A binder for this site on the DUF6593 domain-containing protein from Rhizoctonia solani faced a mixed chemical problem. An arginine-rich helix presented flexible positive charges, while nearby loops offered aromatic side chains and exposed backbone. Covering such a surface required replacing the water around its polar groups with suitable partners while also fitting its nonpolar parts.

The target sequence was: MTTYTLSKTSPKNTTLSDPVGTVAYEISSTCHLGGSETTIKKGNQTLATIHWKVFQRSTITWNGRTTTVNEIFPRSHALSTSRVYTTPGGEQFKWKDSKRLYCVSVNTGLNLATYDRTYFYLIRSKKSTLDISSSGAYLVDDLVVTWAIAEGKARERRRSRRHGGGGGGGGDGG

The starting design, a 64-residue minibinder, was: MSEFELELAIILFNDGNAPEDFEKAKAFARKHNPDGSLTAQEIMDEYDDYLDAEGTPSLEELEQ

Folding the sequences together gives this model.
């Protein structure tokens, strides 16, 4: 198991550091009216760019392609908060959003990753972590990119619930 | 309006927030980002976490 420590809670602006303190991934965002762009980097390499959109379907540029988020990372079914990613090699994993956000292999049922979110990191000394299991060790890049999408969507859902559900789960419902 | 506050307003608009949330978000930012080291998005992410855990504060509570 490899525990990545987040410098900040946000999936939009943070770093993921390995257990010896080396920054493995950097995530940064720019905001504009109607949306934002989140860039995920590994070292100097851009892994993916997520185009969050308020009035249109959100997209992601990843592996040289731009697709809608719902196309590459669809919900398990129409009303599910869980989402399934299929790797280029055909392996499938599912992010589940319950008390914690965590990922399991569809093929084996084994846990691949668990996100332990620390609320109020500005007030508390404990930082959030993304724990990658040994079963997920060969998928870390994909798990980080899909985590950022899944946590971003989970935050949208929580905001929508606070506003009385008017925002509709994740803007990309269609 | 400062650049930070403009970005905060844009994020609140994108998230579907009411105008009164802007004054509360600004107060939260003054309390928890006095040196300006955090971006508006980082502050809003912390504010969202605060709201989830503590509920909606009054402006007076944020300005203490």
């Amino acid at each position: 198991m490899t525990t990545y420590t987040l410098s900040k809670t946000s999936p939009k602006n943070t770093t993921l550091s390995d257990p010896v303190g080396t920054v493995a991934y950097e995530i940064s965002s720019t905001c504009h009216l109607g949306g934002s762009e989140t860039t995920i980097k590994k070292g100097n390499q851009t892994l993916a760019t997520i185009h969050w959109k308020v009035f249109q379907r959100s997209t992601i540029t990843w592996n040289g392609r731009t697709t809608t988020v719902n196309e590459i990372f669809p919900r398990s079914h129409a009303l599910s908060t869980s989402r399934v990613y299929t790797t280029p090699g055909g392996e499938q994993f599912k992010w589940k959003d319950s008390k914690r956000l965590y990922c399991v292999s569809v093929n084996t049922g084994l846990n691949l990753a668990t996100y332990d979110r620390t609320y109020f990191y500005l007030i508390r000394s404990k930082k959030s972590t993304l724990d990658i299991s040994s079963s997920g060790a060969y998928l870390v890049d994909d798990l980080v990119v899909t985590w950022a999408i899944a946590e971003g969507k989970a935050r949208e859902r929580r905001r929508s619930r606070r506003h009385g559900g008017g925002g509709g789960g994740g803007g990309d419902g269609g | 309006m400062s650049e930070f506050e403009l970005e905060l307003a844009i994020i609140l608009f994108n998230d579907g927030n009411a105008p009164e949330d802007f004054e509360k978000a600004k107060a939260f930012a003054r309390k928890h980002n006095p040196d300006g080291s955090l971006t508006a998005q980082e502050i809003m992410d912390e504010y969202d976490d605060y709201l989830d855990a503590e509920g909606t504060p009054s402006l007076e509570e944020l300005e203490q």

The binder's first helix lay against target residues C31 to G35, and its acidic third helix faced target K8, R155, R158, R159 and R162. All structures and effects on binding described here were computed, and none was tested by experiment.

## Variant 1: positions 46 and 51

Changing E to R at position 46 and L to F at position 51 was predicted to be very harmful. In the third helix, E46 had hydrogen-bonded to the backbone of target Y121, and L51 had rested against target R162. No reliable binding pose emerged. Added positive charge near a basic surface, or a bulky ring beside R162, may have been responsible.

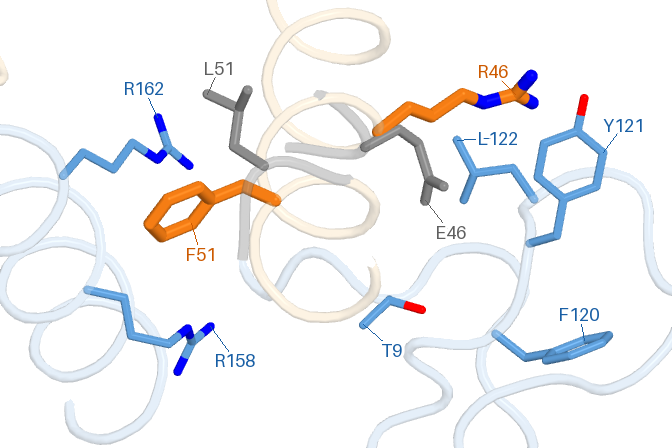
E to R at position 46 and L to F at position 51 near target Y121 and R162, with old side chains gray, new ones orange and target residues blue. Throughout, dashed lines are the polar contacts of just the one model drawn; only those that persist from model to model count as bonds in the text.

## Variant 2: positions 52 and 54

With D to P at position 52 and E to Y at position 54, the binder underperformed severely in silico and could not be placed with confidence. D52 had formed salt bridges with target R158 and R162, whereas E54 only grazed target F120. Proline removes the charge and disrupts helical hydrogen bonding, making it the likelier cause.

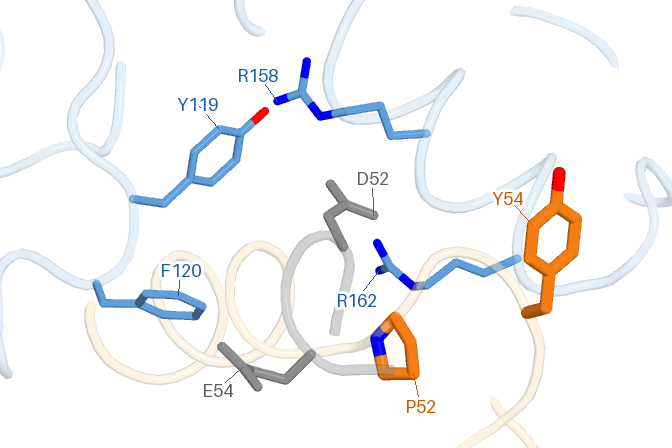
D to P at position 52 and E to Y at position 54, overlaid on the earlier pose near target F120, R158 and R162.

## Variant 3: positions 10 and 42

The pairing of I to F at position 10 with E to K at position 42 was predicted to be very harmful, leaving the pose uncertain. I10 had packed against target C31 and H32, where a ring might not fit. E42 had formed a salt bridge with target K8, which a lysine would be expected to repel.

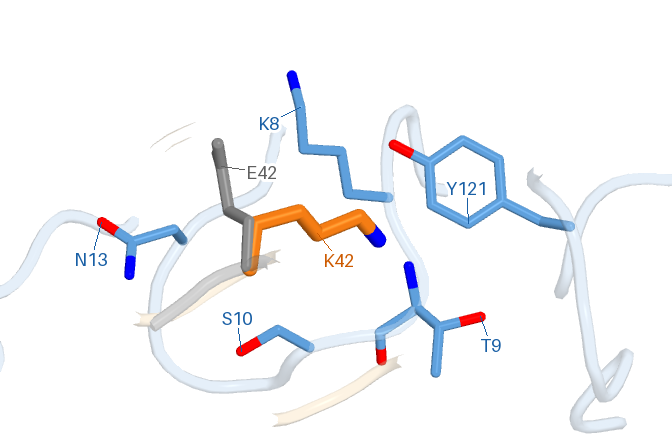
E to K at position 42, overlaid on the earlier pose near target K8, S10 and N13.

## Variant 4: positions 49 and 51

A variant carrying D to Y at position 49 and L to E at position 51 underperformed by a wide margin in silico. Tyrosine could not reproduce the salt bridge from D49 to target R155, and glutamate offered target R162 less nonpolar surface than leucine had. Without a dependable pose, either explanation remained possible.

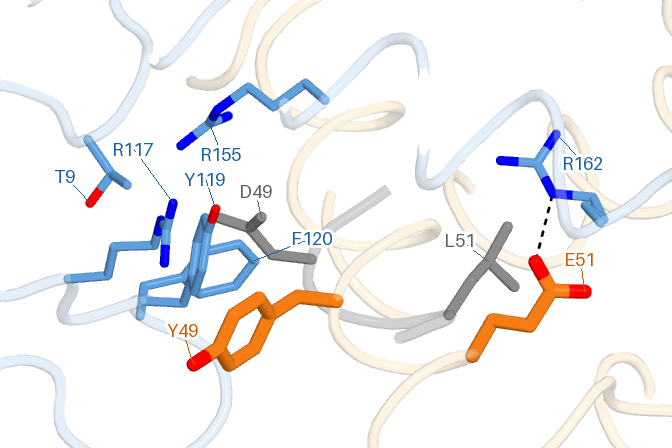
D to Y at position 49 and L to E at position 51 near target Y119, R155 and R162.

## Variant 5: positions 11 and 45

Together, I to M at position 11 and D to L at position 45 were predicted to be harmful. M11 kept the contact with target C31. L45 still touched target S10 but lost aspartate's hydrogen bond to it and the salt bridge to target R155. New salt bridges from binder D49 and D52 to target R117 apparently did not compensate.

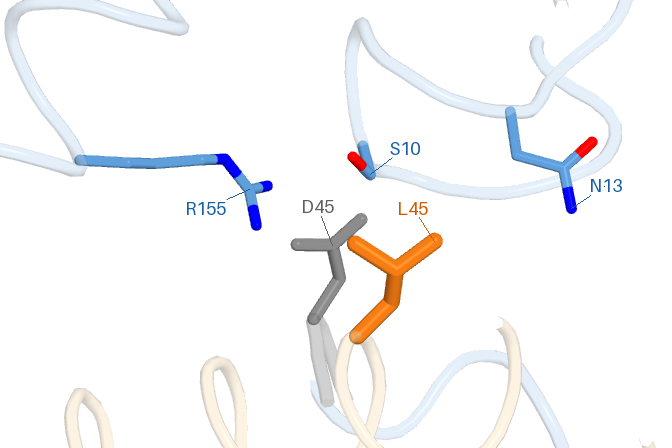
D to L at position 45 beside target S10, N13 and R155.

## Variant 6: positions 15, 41 and 42

The edits D to E at position 15, Q to V at position 41 and E to R at position 42 gave a variant that underperformed in silico. E15 preserved the salt bridge to target R159, but V41 lost glutamine's packing against target K12. R42 put positive charge beside target K8, a plausible penalty even though binder E46 took over the salt bridge.

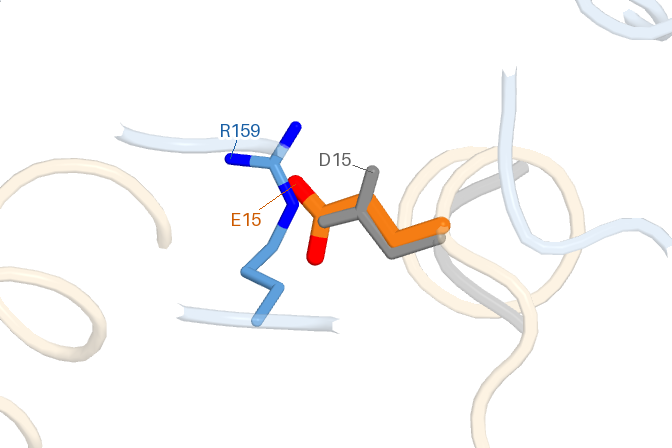
D to E at position 15 beside target R159.

## Variant 7: positions 10 and 14

Substituting I to V at position 10 and N to T at position 14 was predicted to be very harmful, and no trustworthy pose was found. From the first helix, N14 had hydrogen-bonded to the backbone of target H32, G34 and G35. Threonine, shorter and lacking an amide, probably could not match this, while valine may have loosened the packing against target C31.

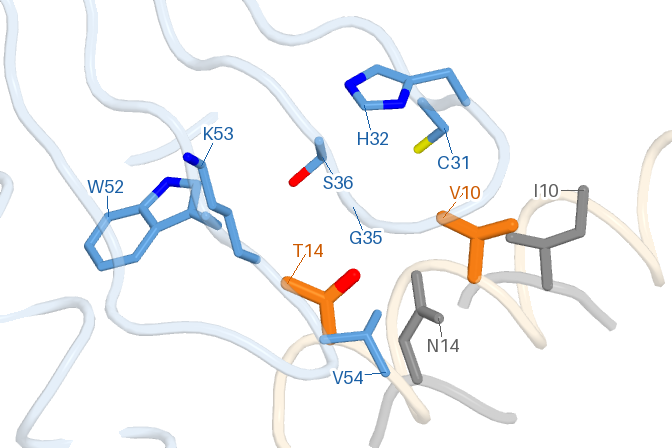
I to V at position 10 and N to T at position 14 near target C31, H32, G35 and V54.

## Variant 8: positions 11 and 17

With I to V at position 11 and N to Q at position 17, the binder outperformed the best design so far in silico. V11 maintained contact with target C31, and Q17, in a loop, packed against target H163 where asparagine had made a hydrogen bond. The bond from binder E46 to the backbone of target Y121 disappeared, suggesting it was dispensable. These contacts did not explain the gain. Both edits were carried forward.

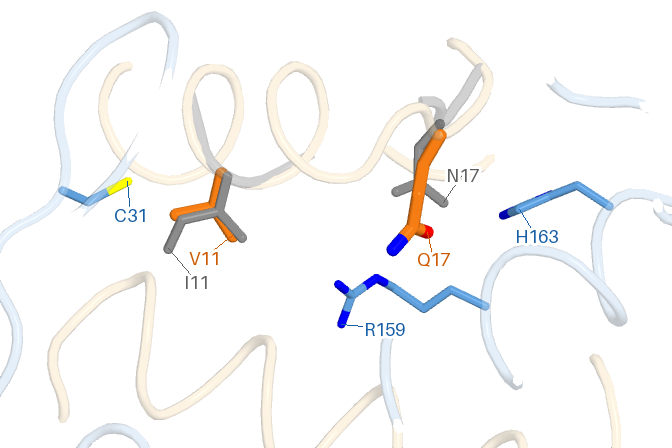
I to V at position 11 and N to Q at position 17 near target C31, R159 and H163.

## Variant 9: positions 14, 21 and 53

The combination of N to F at position 14, D to Q at position 21 and A to D at position 53 underperformed badly in silico, yielding no credible pose. Phenylalanine's ring could not replace the hydrogen bonds of N14 to the target backbone. D21 had only brushed target H163, but aspartate at 53 put charge where alanine had met target Y119 and may have shared the blame.

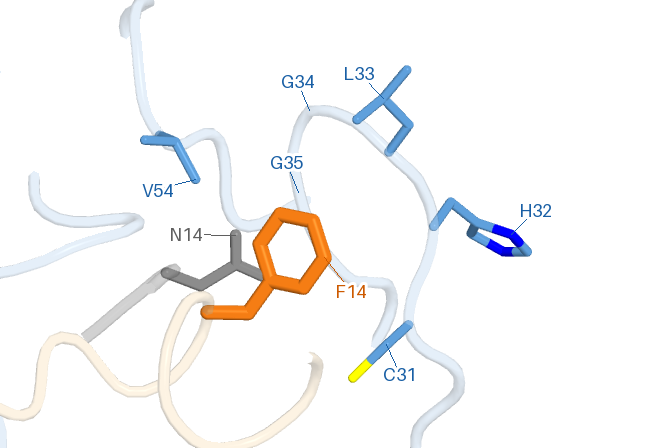
N to F at position 14 near target H32, G34, G35 and V54.

## Variant 10: positions 45 and 46

Exchanging neighboring acids, D to E at position 45 and E to D at position 46, was predicted to be helpful. The longer E45 kept the hydrogen bond to target S10 and added one to target N13, while its backbone bonded to target R155. D46 gave up packing against target Y121 and L122 and replaced binder E42 as the salt-bridge partner of target K8. The acids may thus have fitted this polar patch better, and both were retained.

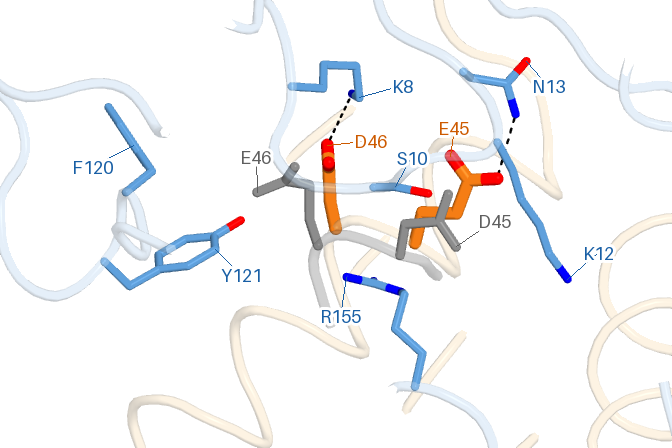
D to E at position 45 and E to D at position 46 near target K8, S10, N13 and R155.

## Variant 11: positions 14 and 32

A large predicted loss accompanied N to L at position 14 and H to F at position 32, and the pose became unreliable. Binder H32 had made no persistent target contact, so suspicion fell on N14. Leucine resembles asparagine in size but has no side-chain hydrogen-bonding groups, which suggested that the target loop needed the amide itself.

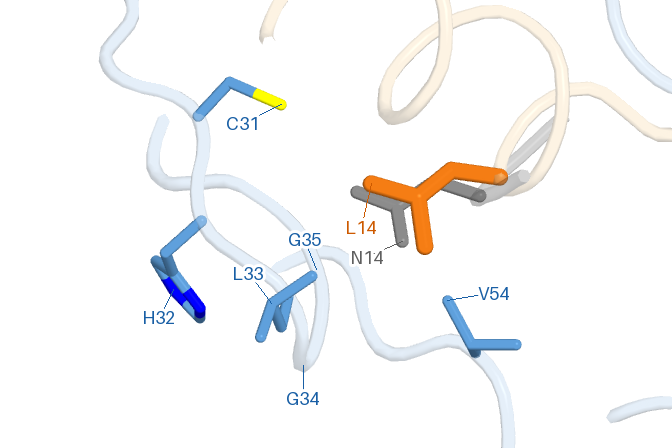
N to L at position 14 near target H32, G34 and G35.

## Variant 12: positions 21, 45 and 47

The variant with D to L at position 21, E to D at position 45 and Y to F at position 47 outperformed the best design so far in silico. The restored D45 kept its bonds to target S10 and R155 but no longer reached target N13. Neither L21 nor F47 made lasting target contact. Elsewhere, binder Q17 gained packing against target R159 and a hydrogen bond to target R162, and binder F28 met target F120. The more hydrophobic residues may have adjusted the binder's own packing, though no edit could be credited alone. All were carried forward.

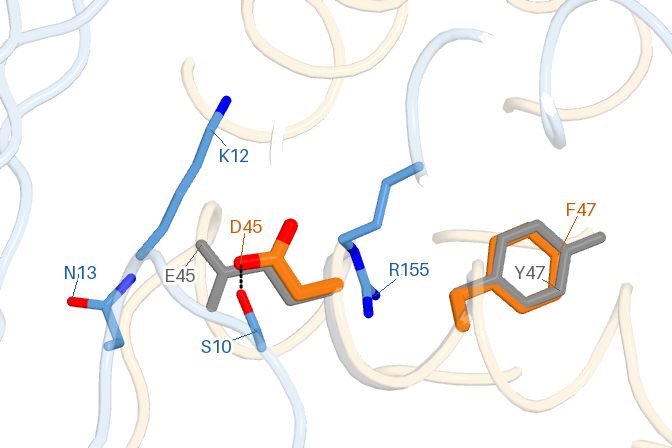
E to D at position 45 and Y to F at position 47 near target S10, N13 and R155.

## Variant 13: positions 21, 51 and 56

Introducing L to D at position 21, L to V at position 51 and T to V at position 56 was predicted to be harmful. D21 grazed target H163, V51 still touched target R162, and position 56 stayed clear of the target. Binder F28 and Y50 both lost contact with target F120, perhaps weakening the aromatic packing.

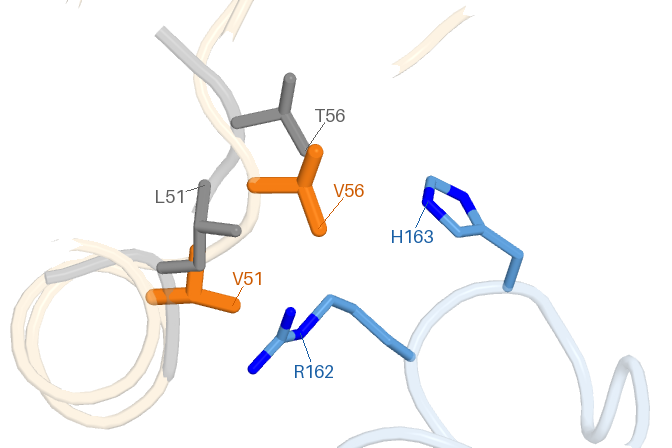
L to V at position 51 and T to V at position 56 with target R162 and H163.

## Variant 14: positions 21 and 51

On their own, L to D at position 21 and L to V at position 51 underperformed markedly in silico. D21 gained a hydrogen bond to target H163 and V51 remained against target R162. However, binder Q17 lost its bond to R162 and binder F28 left target F120, losses that may have outweighed the new bond.

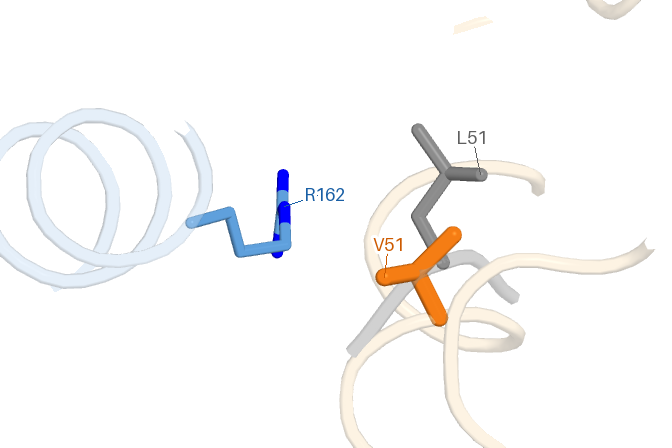
L to V at position 51 beside target R162.

## Variant 15: positions 21, 32 and 51

Combining L to D at position 21, H to E at position 32 and L to V at position 51 was predicted to be very harmful. Binder H32 had by now come to rest on target F120, whereas E32 merely skimmed target Y121, presumably a poorer match than ring against ring. D21 brushed target H163 and V51 stayed on target R162, but binder Q17 lost its hold on target R159 and R162.

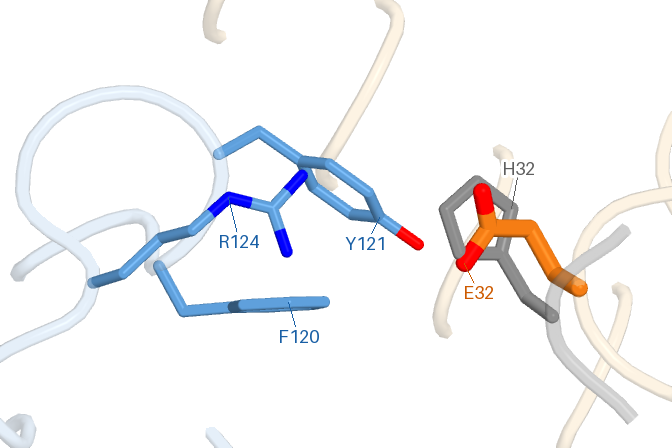
H to E at position 32 near target F120, Y121 and R124.

## Variant 16: positions 51 and 56

With L to V at position 51 and T to V at position 56, the binder underperformed substantially in silico. Position 56 again lay off the interface. V51 still met target R162, yet the hydrogen bond from binder Q17 to that arginine vanished. Valine, shorter than leucine and less suited to a helix, may have supported R162 less well.

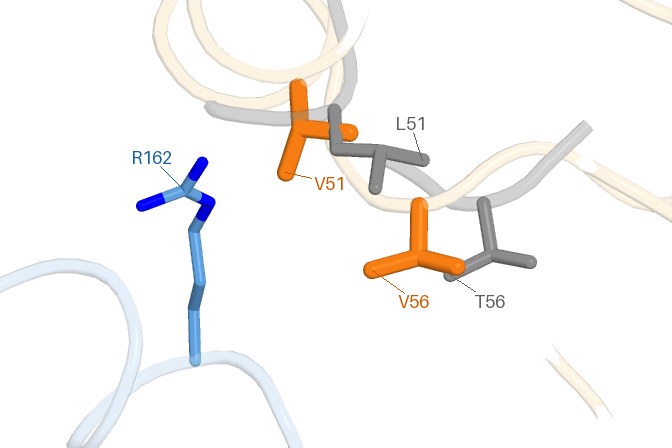
L to V at position 51 and T to V at position 56 with target R162.

## Variant 17: positions 32 and 51

The pair H to E at position 32 and L to V at position 51 was predicted to be harmful. V51 stayed against target R162, while target F120 lost its contacts with binder positions 28, 32 and 50. Every variant containing V51 had underperformed, although that edit was never tested alone. Those that also lost the bond from binder Q17 to R162 fared worst, but the contacts did not reveal why only some lost it.

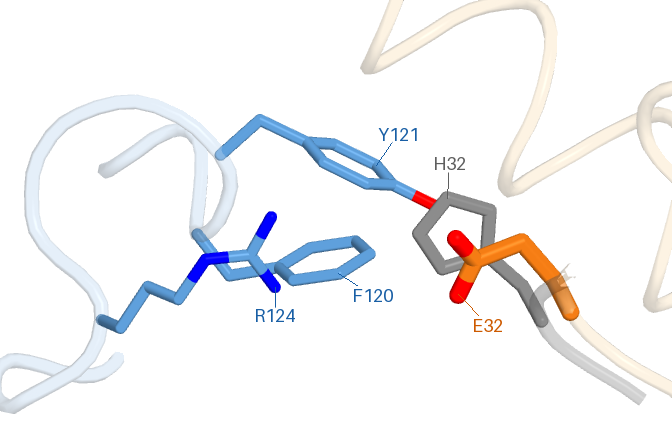
H to E at position 32 with target F120, Y121 and R124.

## What the predictions favored

Variant 12 was the best design overall, far outperforming the start in silico with a confidently modeled interface. It differed from the start by I to V at position 11, N to Q at position 17, D to L at position 21, E to D at position 46 and Y to F at position 47.

Its sequence was: MSEFELELAIVLFNDGQAPELFEKAKAFARKHNPDGSLTAQEIMDDFDDYLDAEGTPSLEELEQ

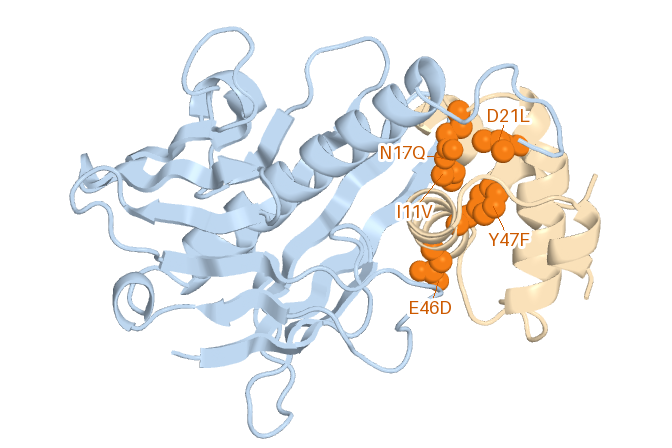
The final complex, with the target pale blue, the binder pale orange and side chains that differ from the start as orange spheres.

Because edits were always made in groups, preferences at individual positions remained inferences. The predictions favored acids facing the target's basic residues: binder D46 at K8, D49 at R155, D15 and D48 at R159, and D48 and D52 at R162, with D52 also serving R158. Binder position 45 suited either aspartate or glutamate, hydrogen-bonded to target S10.

In the first helix, the predictions favored the amide of N14 against the target backbone at H32, G34 and G35, supported by nonpolar I10, V11 and F13. Target R162 was best accompanied by binder L51 and Q17, and target F120 by the rings of binder F28, H32 and Y50. Away from direct contact, the best design carried hydrophobic residues at positions 21 and 47. The changes to avoid, on these predictions, were replacing N14 or L51, placing positive charge at binder position 42 or 46, putting proline in the third helix, and exchanging the arginine-facing acids for uncharged residues.